The target was a bacterial heavy metal transporter, possibly just one domain of it.

Target sequence: MEKKTYSVPAISCGHCVRAIVNELEDLPGVGQITGDADGKTVTVSFEAPATPDLIQSKLAEIGYPAAALS

Starting nanobody, numbered sequentially along the chain: QVQLQESGGGLVQAGGSLRLSCAAAGRTDDIDNMGWFRQAPGKEREFVGTMRWRYGSTYYADSVKGRFIISRDNAKNTVYLQMNSLKPEDTAVYYCAATIFDDEKDRLDPYWGQGTQVTVSS

Co-folded model of the target and the binder:
């Protein structure tokens, strides 16, 4: 599995993190997700068919545009 | 404030079966996922499988799919790993893993057990 952390500036509280997690967990290939509302980050473990671009596109779609951190 | 306690590890012959248990105690109101990772000697820790706690859906690594089954007891905050058709390459320390939401910190944090040894002899 591959692991990426995303900066998600639109996160304002724990409800934002939970909403993001619920949406991303439905993507095929996504495994464990962690998140931090204060840090405005979400970390995603995934494998094919999920890709960093698909995850980033899904985040933008649900109103939480994101940038991958290294 | 969260403790994960694994049990059920041991020595088993190839082709055999073993069932692991992991109980979560402490601040466990808001479990997102509970599942399993493993680490063989000289290898990185690898994902085995997880259960999304709200809906009970499961996801497995390809290497164990069809042989390992994750189940749970909601009332006891306990996840199980039924390991069937065991192979020597399944030999590892098996770690319980959970992600639990902490409302006070607005974080979804990972928690890990101490690990239980599973040894599969040929």
């Amino acid at each position: 599995m591959e692991k990426k952390t995303y900066s998600v500036p639109a996160i304002s509280c724990g409800h934002c993190v939970r909403a993001i997690v619920n949406e991303l967990e439905d993507l095929p290939g996504v495994g464990q997700i962690t998140g931090d509302a204060d840090g405005k980050t979400v970390t995603v473990s995934f494998e094919a068919p999920a890709t960093p671009d698909l995850i980033q596109s899904k985040l933008a779609e649900i109103g939480y545009p994101a940038a991958a951190l290294s | 404030q969260v403790q994960l306690q694994e049990s059920g590890g041991g020595l088993v012959q190839a082709g055999g079966s073993l069932r692991l248990s992991c109980a979560a105690a402490g601040r466990t109101d808001d479990i997102d996922n509970m599942g399993w990772f493993r680490q063989a000697p000289g290898k990185e820790r690898e994902f085995v499988g997880t259960m999304r706690w709200r809906y009970g859906s499961t996801y497995y690594a390809d290497s164990v799919k069809g042989r390992f089954i994750i189940s749970r007891d909601n009332a006891k905050n306990t996840v199980y790993l039924q390991m069937n058709s065991l192979k020597p390459e399944d030999t590892a320390v098996y770690y319980c893993a959970a992600t639990i939401f902490d409302d006070e910190k607005d974080r979804l944090d990972p928690y890990w057990g101490q690990g239980t040894q599973v040894t599969v002899s040929s």

All structures and outcomes here were computed rather than measured, with each effect judged by comparing predicted interfaces.

The first design mutated the binder's CDR3 with D106G, and its predicted hold on the target was tighter than that of the starting sequence. The aspartate had rested against target G14 and A37 and formed a backbone-to-backbone hydrogen bond with A37. Glycine kept that bond, which needs no side chain. The binder also shifted, bringing its F101 against target V21. Removing a charged group from a nonpolar spot, or giving the loop more freedom, may have allowed a better fit. This became the parent sequence, the one on which further mutations were made.

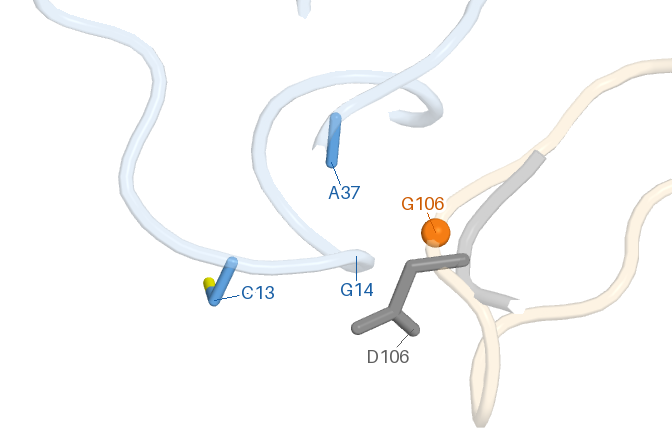
D106G near target C13, G14 and A37, with the old side chain in gray, the new one in orange and target residues in blue. Only one of the repeated predictions is pictured each time, with dashes for its possible hydrogen bonds; only those that persist from model to model count as bonds in the text.

Against the target, the design with G106M and L108K, both in CDR3, was predicted to perform far worse than the parent sequence. Binder L108 had lain against target V21 and T34 while its backbone bonded to G35, and G106 had supplied the backbone bond to A37. The variant could not be placed reliably on the target. Lysine would bring a charge to a greasy contact and methionine would restore bulk at 106, but their effects could not be separated. Both were dropped.

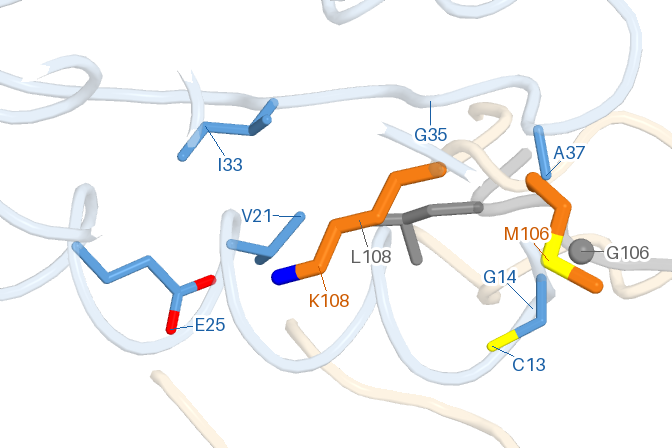
G106M and L108K laid onto the parent's pose, near target C13, G14, V21, E25, I33, G35 and A37.

Putting R54N in CDR2 and A97Y in CDR3 brought predicted binding down from the parent sequence. Binder R54 had only grazed target N22, and A97 had only grazed Q32. Afterward, N54 had no consistent partner, and Y97 lay against target G63 with the binder in a different orientation. The large ring may not have fitted the earlier arrangement, though the change at 54 could also have contributed. The parent was kept.

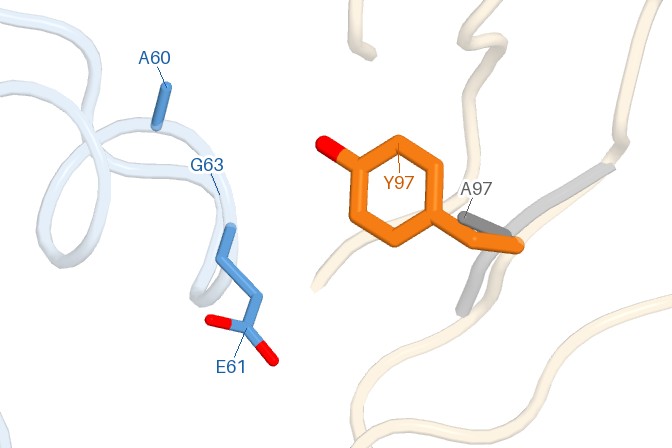
A97Y near target A60, E61 and G63, with the old binder laid onto the new pose.

Under T99A, the binder's modelled affinity fell sharply. This CDR3 threonine had sat against Q32 on a target strand, and with alanine there was no dependable binding arrangement. Alanine lacks both the hydroxyl and the reach of threonine, so it was probably too small to support the contact. T99 stayed.

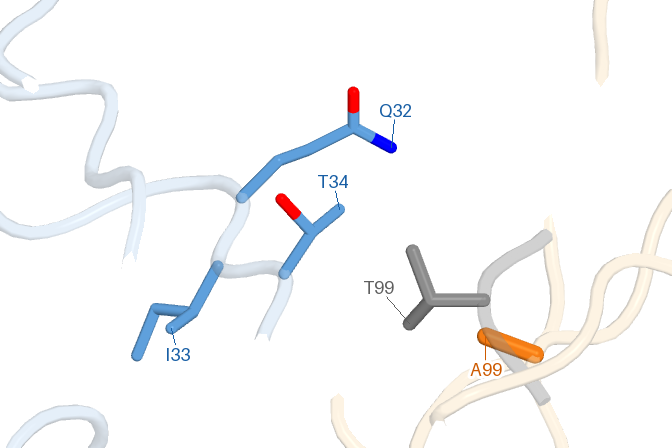
T99A beside target Q32, I33 and T34.

With R107Q, predicted binding came out much weaker than for the parent sequence. The CDR3 arginine had leaned on target D36 and formed a salt bridge with it, whereas the glutamine design had no well-defined position on the target. Glutamine can hydrogen bond but is shorter and neutral, which suggested that the charge pairing mattered. The mutation was discarded.

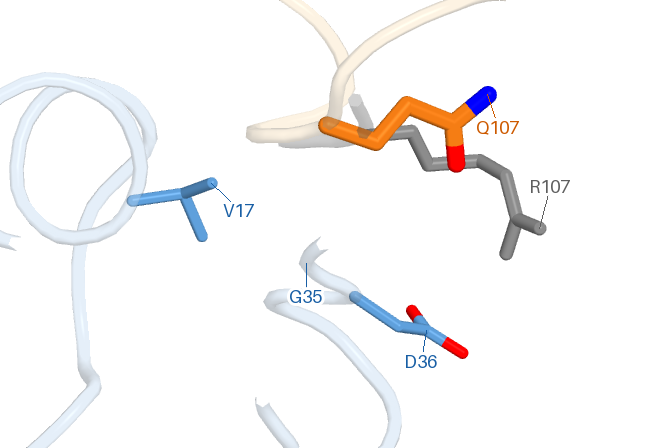
R107Q with target V17, G35 and D36.

What L108R produced was much weaker predicted binding. The CDR3 leucine had covered target V21 and T34 and made the backbone bond to G35, and no trustworthy complex emerged with arginine. This time position 108 was changed alone, so it accounted for the loss. A long, charged side chain is costly to bury, and it probably suited this small nonpolar patch poorly. The parent kept its leucine.

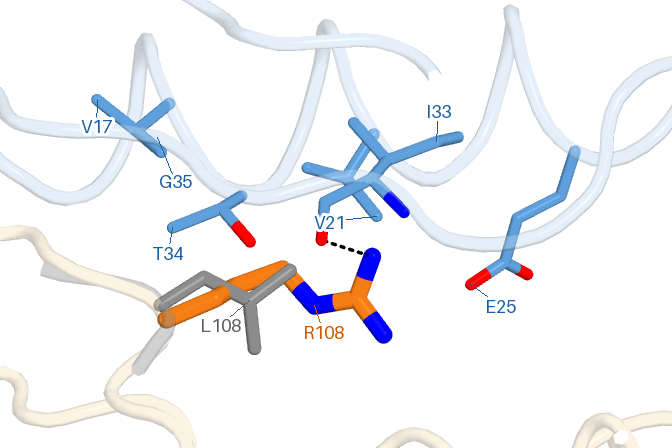
L108R among target V17, V21, E25, I33, T34 and G35.

The next design combined D32L in CDR1 with Y59E in CDR2, and its predicted grip was far looser than the parent's. Binder D32 had been close to target E25, a like charge, so removing it might have offered some relief. Binder Y59, however, had rested on target G29 and hydrogen bonded to target E47. Glutamate there would remove the ring and set one acid near another. That was a plausible cause, but the design's placement was uncertain and neither mutation was tried alone. Neither was retained.

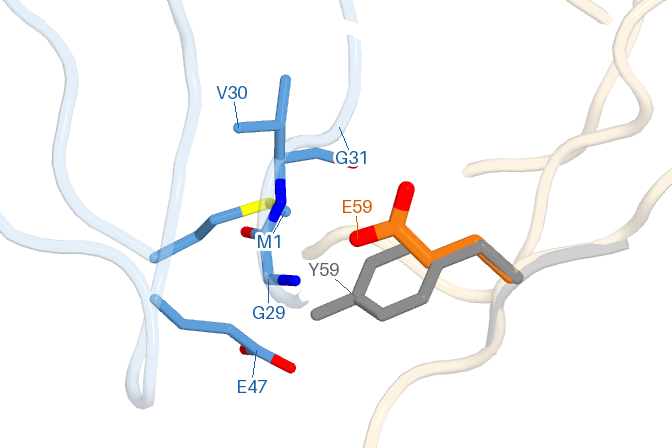
Y59E laid onto the parent's pose, near target M1, G29, V30, G31 and E47.

The A97V design was predicted to do worse against the target than the parent sequence. At this position at the base of CDR3, alanine and valine both made only glancing contact with target Q32, so the contacts did not explain the drop. The parent was unchanged.

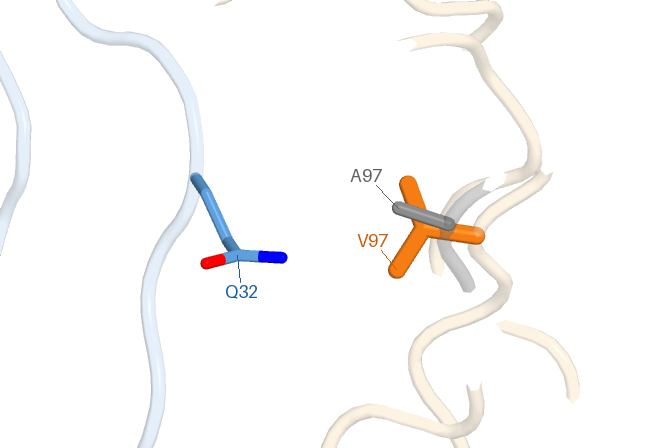
A97V next to target Q32.

R54L in CDR2 together with R107V in CDR3 sent predicted binding far below the parent sequence. Binder R54 had merely brushed target N22, while R107 had held the salt bridge to D36. The prediction did not settle on a complex. Since R107Q alone had also caused a large loss, the missing charge at 107 was the likelier cause, although R54L was not isolated. Both arginines stayed.

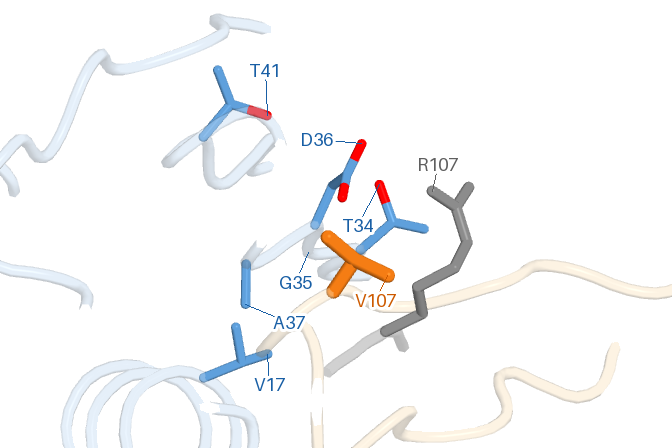
R107V laid onto the parent's pose, with target V17, T34, G35, D36, A37 and T41.

Under P110E, the computed affinity rose a great deal. The CDR3 proline had sat against target T34, whereas glutamate only lightly touched K3, Q32 and T34. Meanwhile, binder L108 gained a contact with target I33. Replacing the rigid proline may have let the loop settle more closely along the target strand. An attraction to the positive K3 might have helped too, but no salt bridge was seen. This design became the parent sequence.

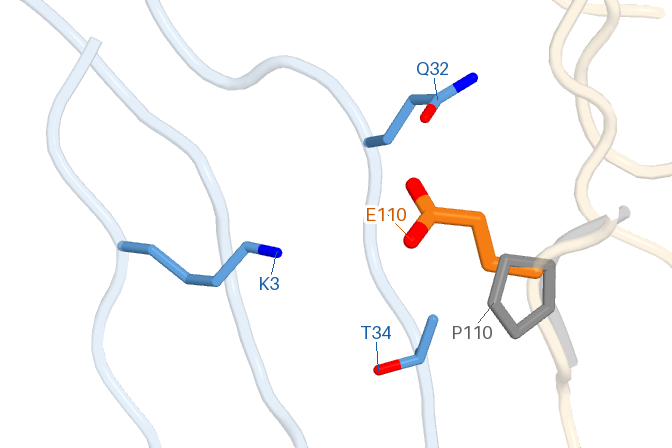
P110E near target K3, Q32 and T34.

With D30G in CDR1 and T99N in CDR3, binding was predicted to be much weaker than for the new parent. Binder D30 had formed a salt bridge with target R18, and T99 had rested on Q32. The variant had no credible docked structure, so the loss could not be traced to either site. The pair was set aside.

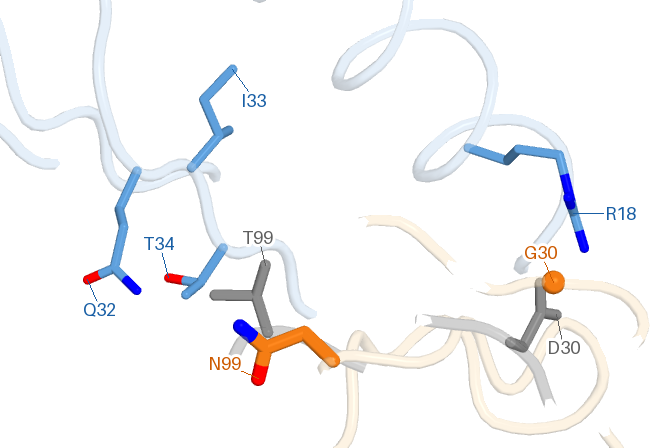
T99N and D30G with target R18, Q32, I33 and T34.

Pairing T50A in CDR2 with T99N also produced much weaker predicted binding. Position 50 just skimmed target Q32 before and after, while N99 traded the threonine's firm contact with Q32 for faint ones with Q32, I33 and T34. The binder shifted, and its R52 gained a salt bridge to target E25. However, binder N33 lost its hydrogen bond to E25, and Y59 lost its contacts with target G29 and E47. The asparagine had found no hydrogen bond partner on the target, which may have counted against it. The parent stood.

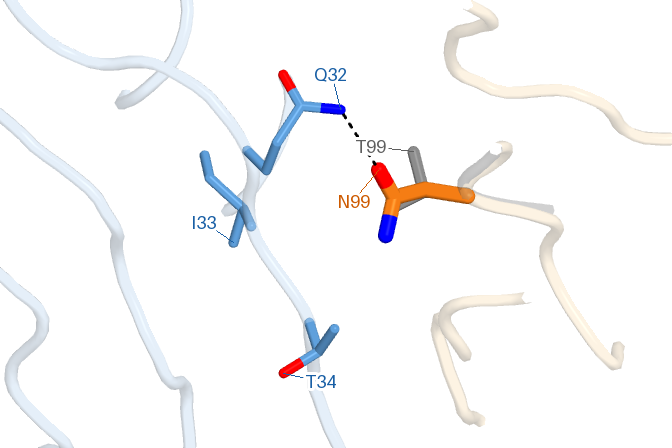
T99N beside target Q32, I33 and T34.

N33F in CDR1 and T99A in CDR3 left the predicted hold far looser than the parent's. Binder N33 had hydrogen bonded to target E25, which a phenylalanine side chain cannot do, and T99 had supported the contact with Q32. The design's position on the target was unresolved. T99A had already been very damaging alone in an earlier parent, so this said little about N33F. Both were dropped.

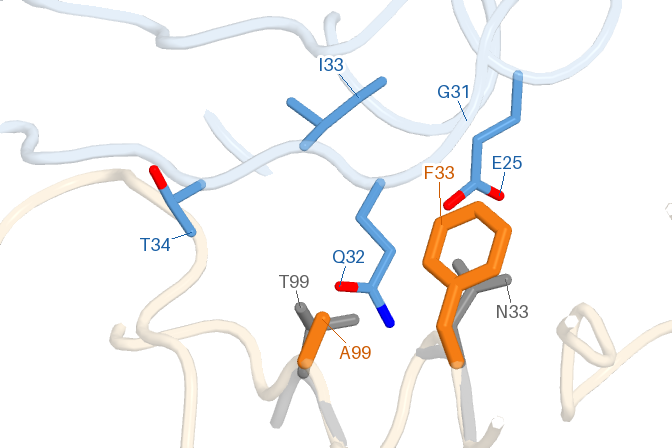
N33F and T99A laid onto the parent's pose, near target E25, G31, Q32, I33 and T34.

The design with D30G and T50A was predicted to outperform the parent sequence. Binder D30 gave up its salt bridge to target R18, T50 gave up its slight touch on Q32, and neither replacement had a steady partner. Binder N33 again lost its bond to E25, and Y59 lost target G29 and E47. These losses did not explain the gain, though they suggested that those contacts were dispensable. Each mutation had fared badly alongside T99N, which pointed to the asparagine as the trouble in those designs. D30G and T50A were carried forward together.

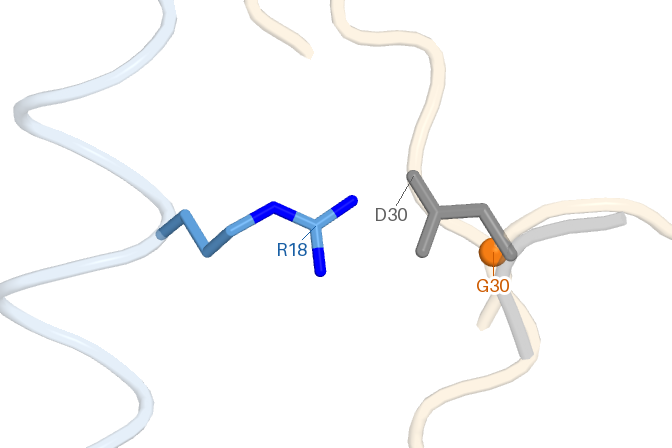
D30G near target R18.

Introducing R52Y in CDR2 and F101L in CDR3 took predicted binding far below the updated parent. Binder R52 had lain along target E25 and hydrogen bonded to the backbone of E25, V30 and G31. Binder F101 had covered V17, R18 and V21 on the target helix. The variant could not be docked with any certainty. Tyrosine cannot reproduce arginine's spread of hydrogen bond donors, and leucine offers less surface than phenylalanine, so either could have been responsible. Neither was kept.

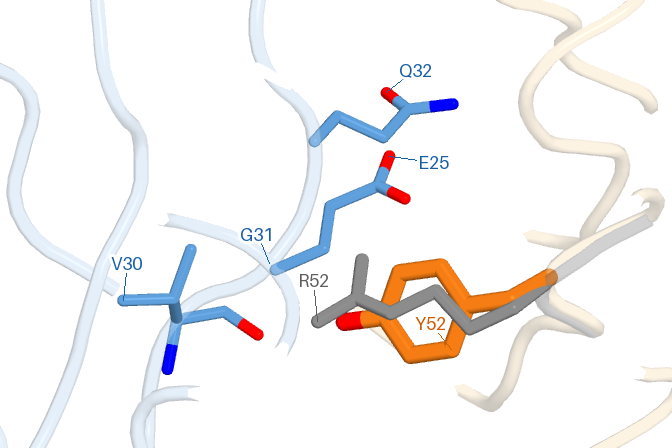
R52Y laid onto the parent's pose, with target E25, V30, G31 and Q32.

Under L108Y, modelled affinity dropped steeply. Tyrosine kept the backbone bond to target G35 and the contacts with V21 and T34, but it lost I33 and reached toward V17 and R18. Binder F101 lost V21 and picked up target G14, and binder R107 lost its salt bridge to D36. The bulky ring appeared to displace its neighbors. Taken with the lysine and arginine designs, this suggested that the site needed a compact, nonpolar side chain, and L108 remained.

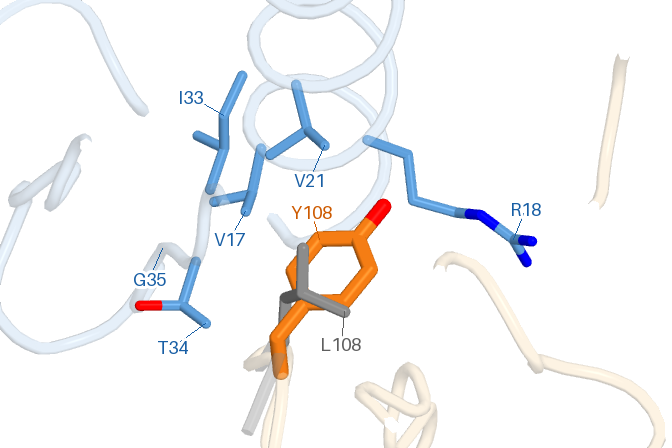
L108Y among target V17, R18, V21, I33, T34 and G35.

With A97V and T99N together in CDR3, predicted binding came out stronger than for the parent sequence. Position 97 lost its faint touch on target Q32, while N99 exchanged the threonine's contact with Q32 for a hydrogen bond to the backbone of target I33. Binder F47, in the framework, now lay against Q32, and Y59 hydrogen bonded to it. Binder R52 swapped its bond to the backbone of E25 for a salt bridge with that residue. Both mutations had appeared in weaker designs before, so their value evidently depended on the surrounding sequence. Asparagine may have paid off only once its amide could reach the target backbone. The pair joined the parent sequence.

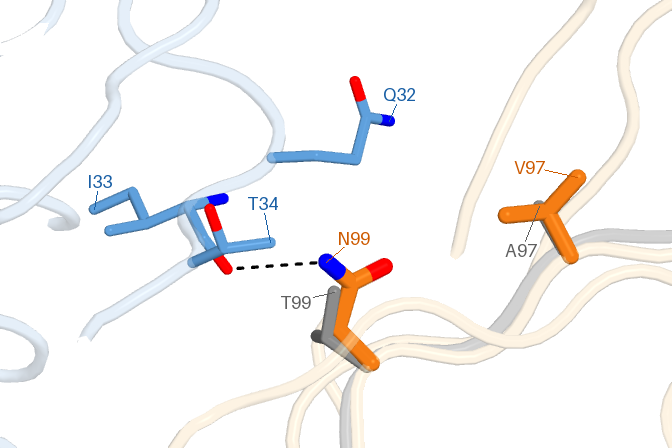
T99N and A97V near target Q32, I33 and T34.

What Y59F in CDR2 and N99D in CDR3 produced was much weaker predicted binding. Binder Y59 had rested on target M1, G31 and Q32 and hydrogen bonded to Q32, while N99 had bonded to the backbone of I33. No reliable complex was obtained. Both mutations preserved shape but removed a side-chain hydrogen bond donor, and aspartate also added a charge. Either loss could have mattered, and both mutations were rejected.

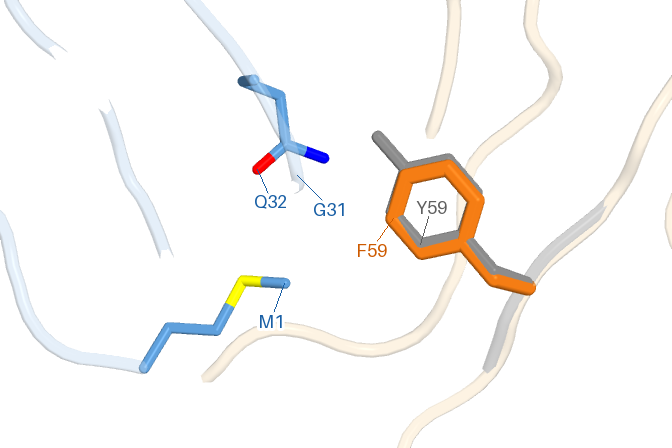
Y59F laid onto the parent's pose, near target M1, G31 and Q32.

The best design overall carried D30G, T50A, A97V, T99N, D106G and P110E. It was predicted to bind far better than the starting nanobody, with a confidently modelled interface.

Final sequence: QVQLQESGGGLVQAGGSLRLSCAAAGRTDGIDNMGWFRQAPGKEREFVGAMRWRYGSTYYADSVKGRFIISRDNAKNTVYLQMNSLKPEDTAVYYCVANIFDDEKGRLDEYWGQGTQVTVSS

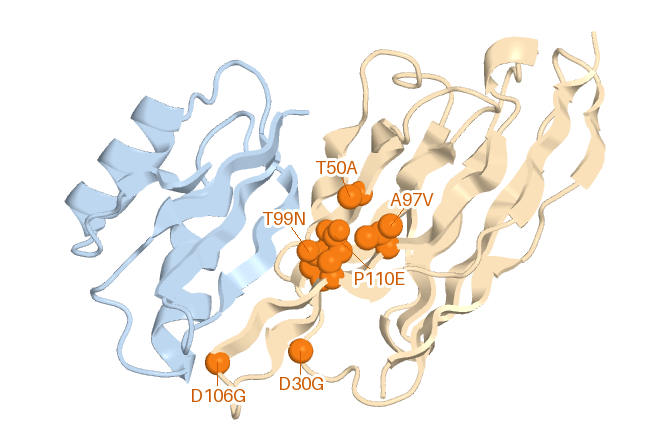
The whole final complex, with the target in pale blue, the binder in pale orange and side chains that differ from the start as orange spheres.

The predictions favored a binder whose CDR3 followed the target from Q32 to A37 and covered the neighboring helix. The best-supported preferences were leucine at 108, against target V21, I33 and T34, and arginine at 107, paired with D36. Glycine at 106 and glutamate in place of proline at 110 each helped alone, with the backbones of 106 and 108 bonding to target A37 and G35. Position 99 suited threonine or, in the final setting, an asparagine that reached the backbone of target I33.

The favored interface also had binder F101 over the target helix, R52 at E25 and the nearby backbone, and the rings of F47 and Y59 at M1 and Q32. Binder D103 paired with target R18, and R54 rested on N22. None of these positions was mutated alone, so their requirements were less certain. The predictions argued against a positive charge or a large ring at 108, a neutral residue at 107 and alanine at 99, and they called for caution in removing hydrogen bond donors at 52, 59 and 99.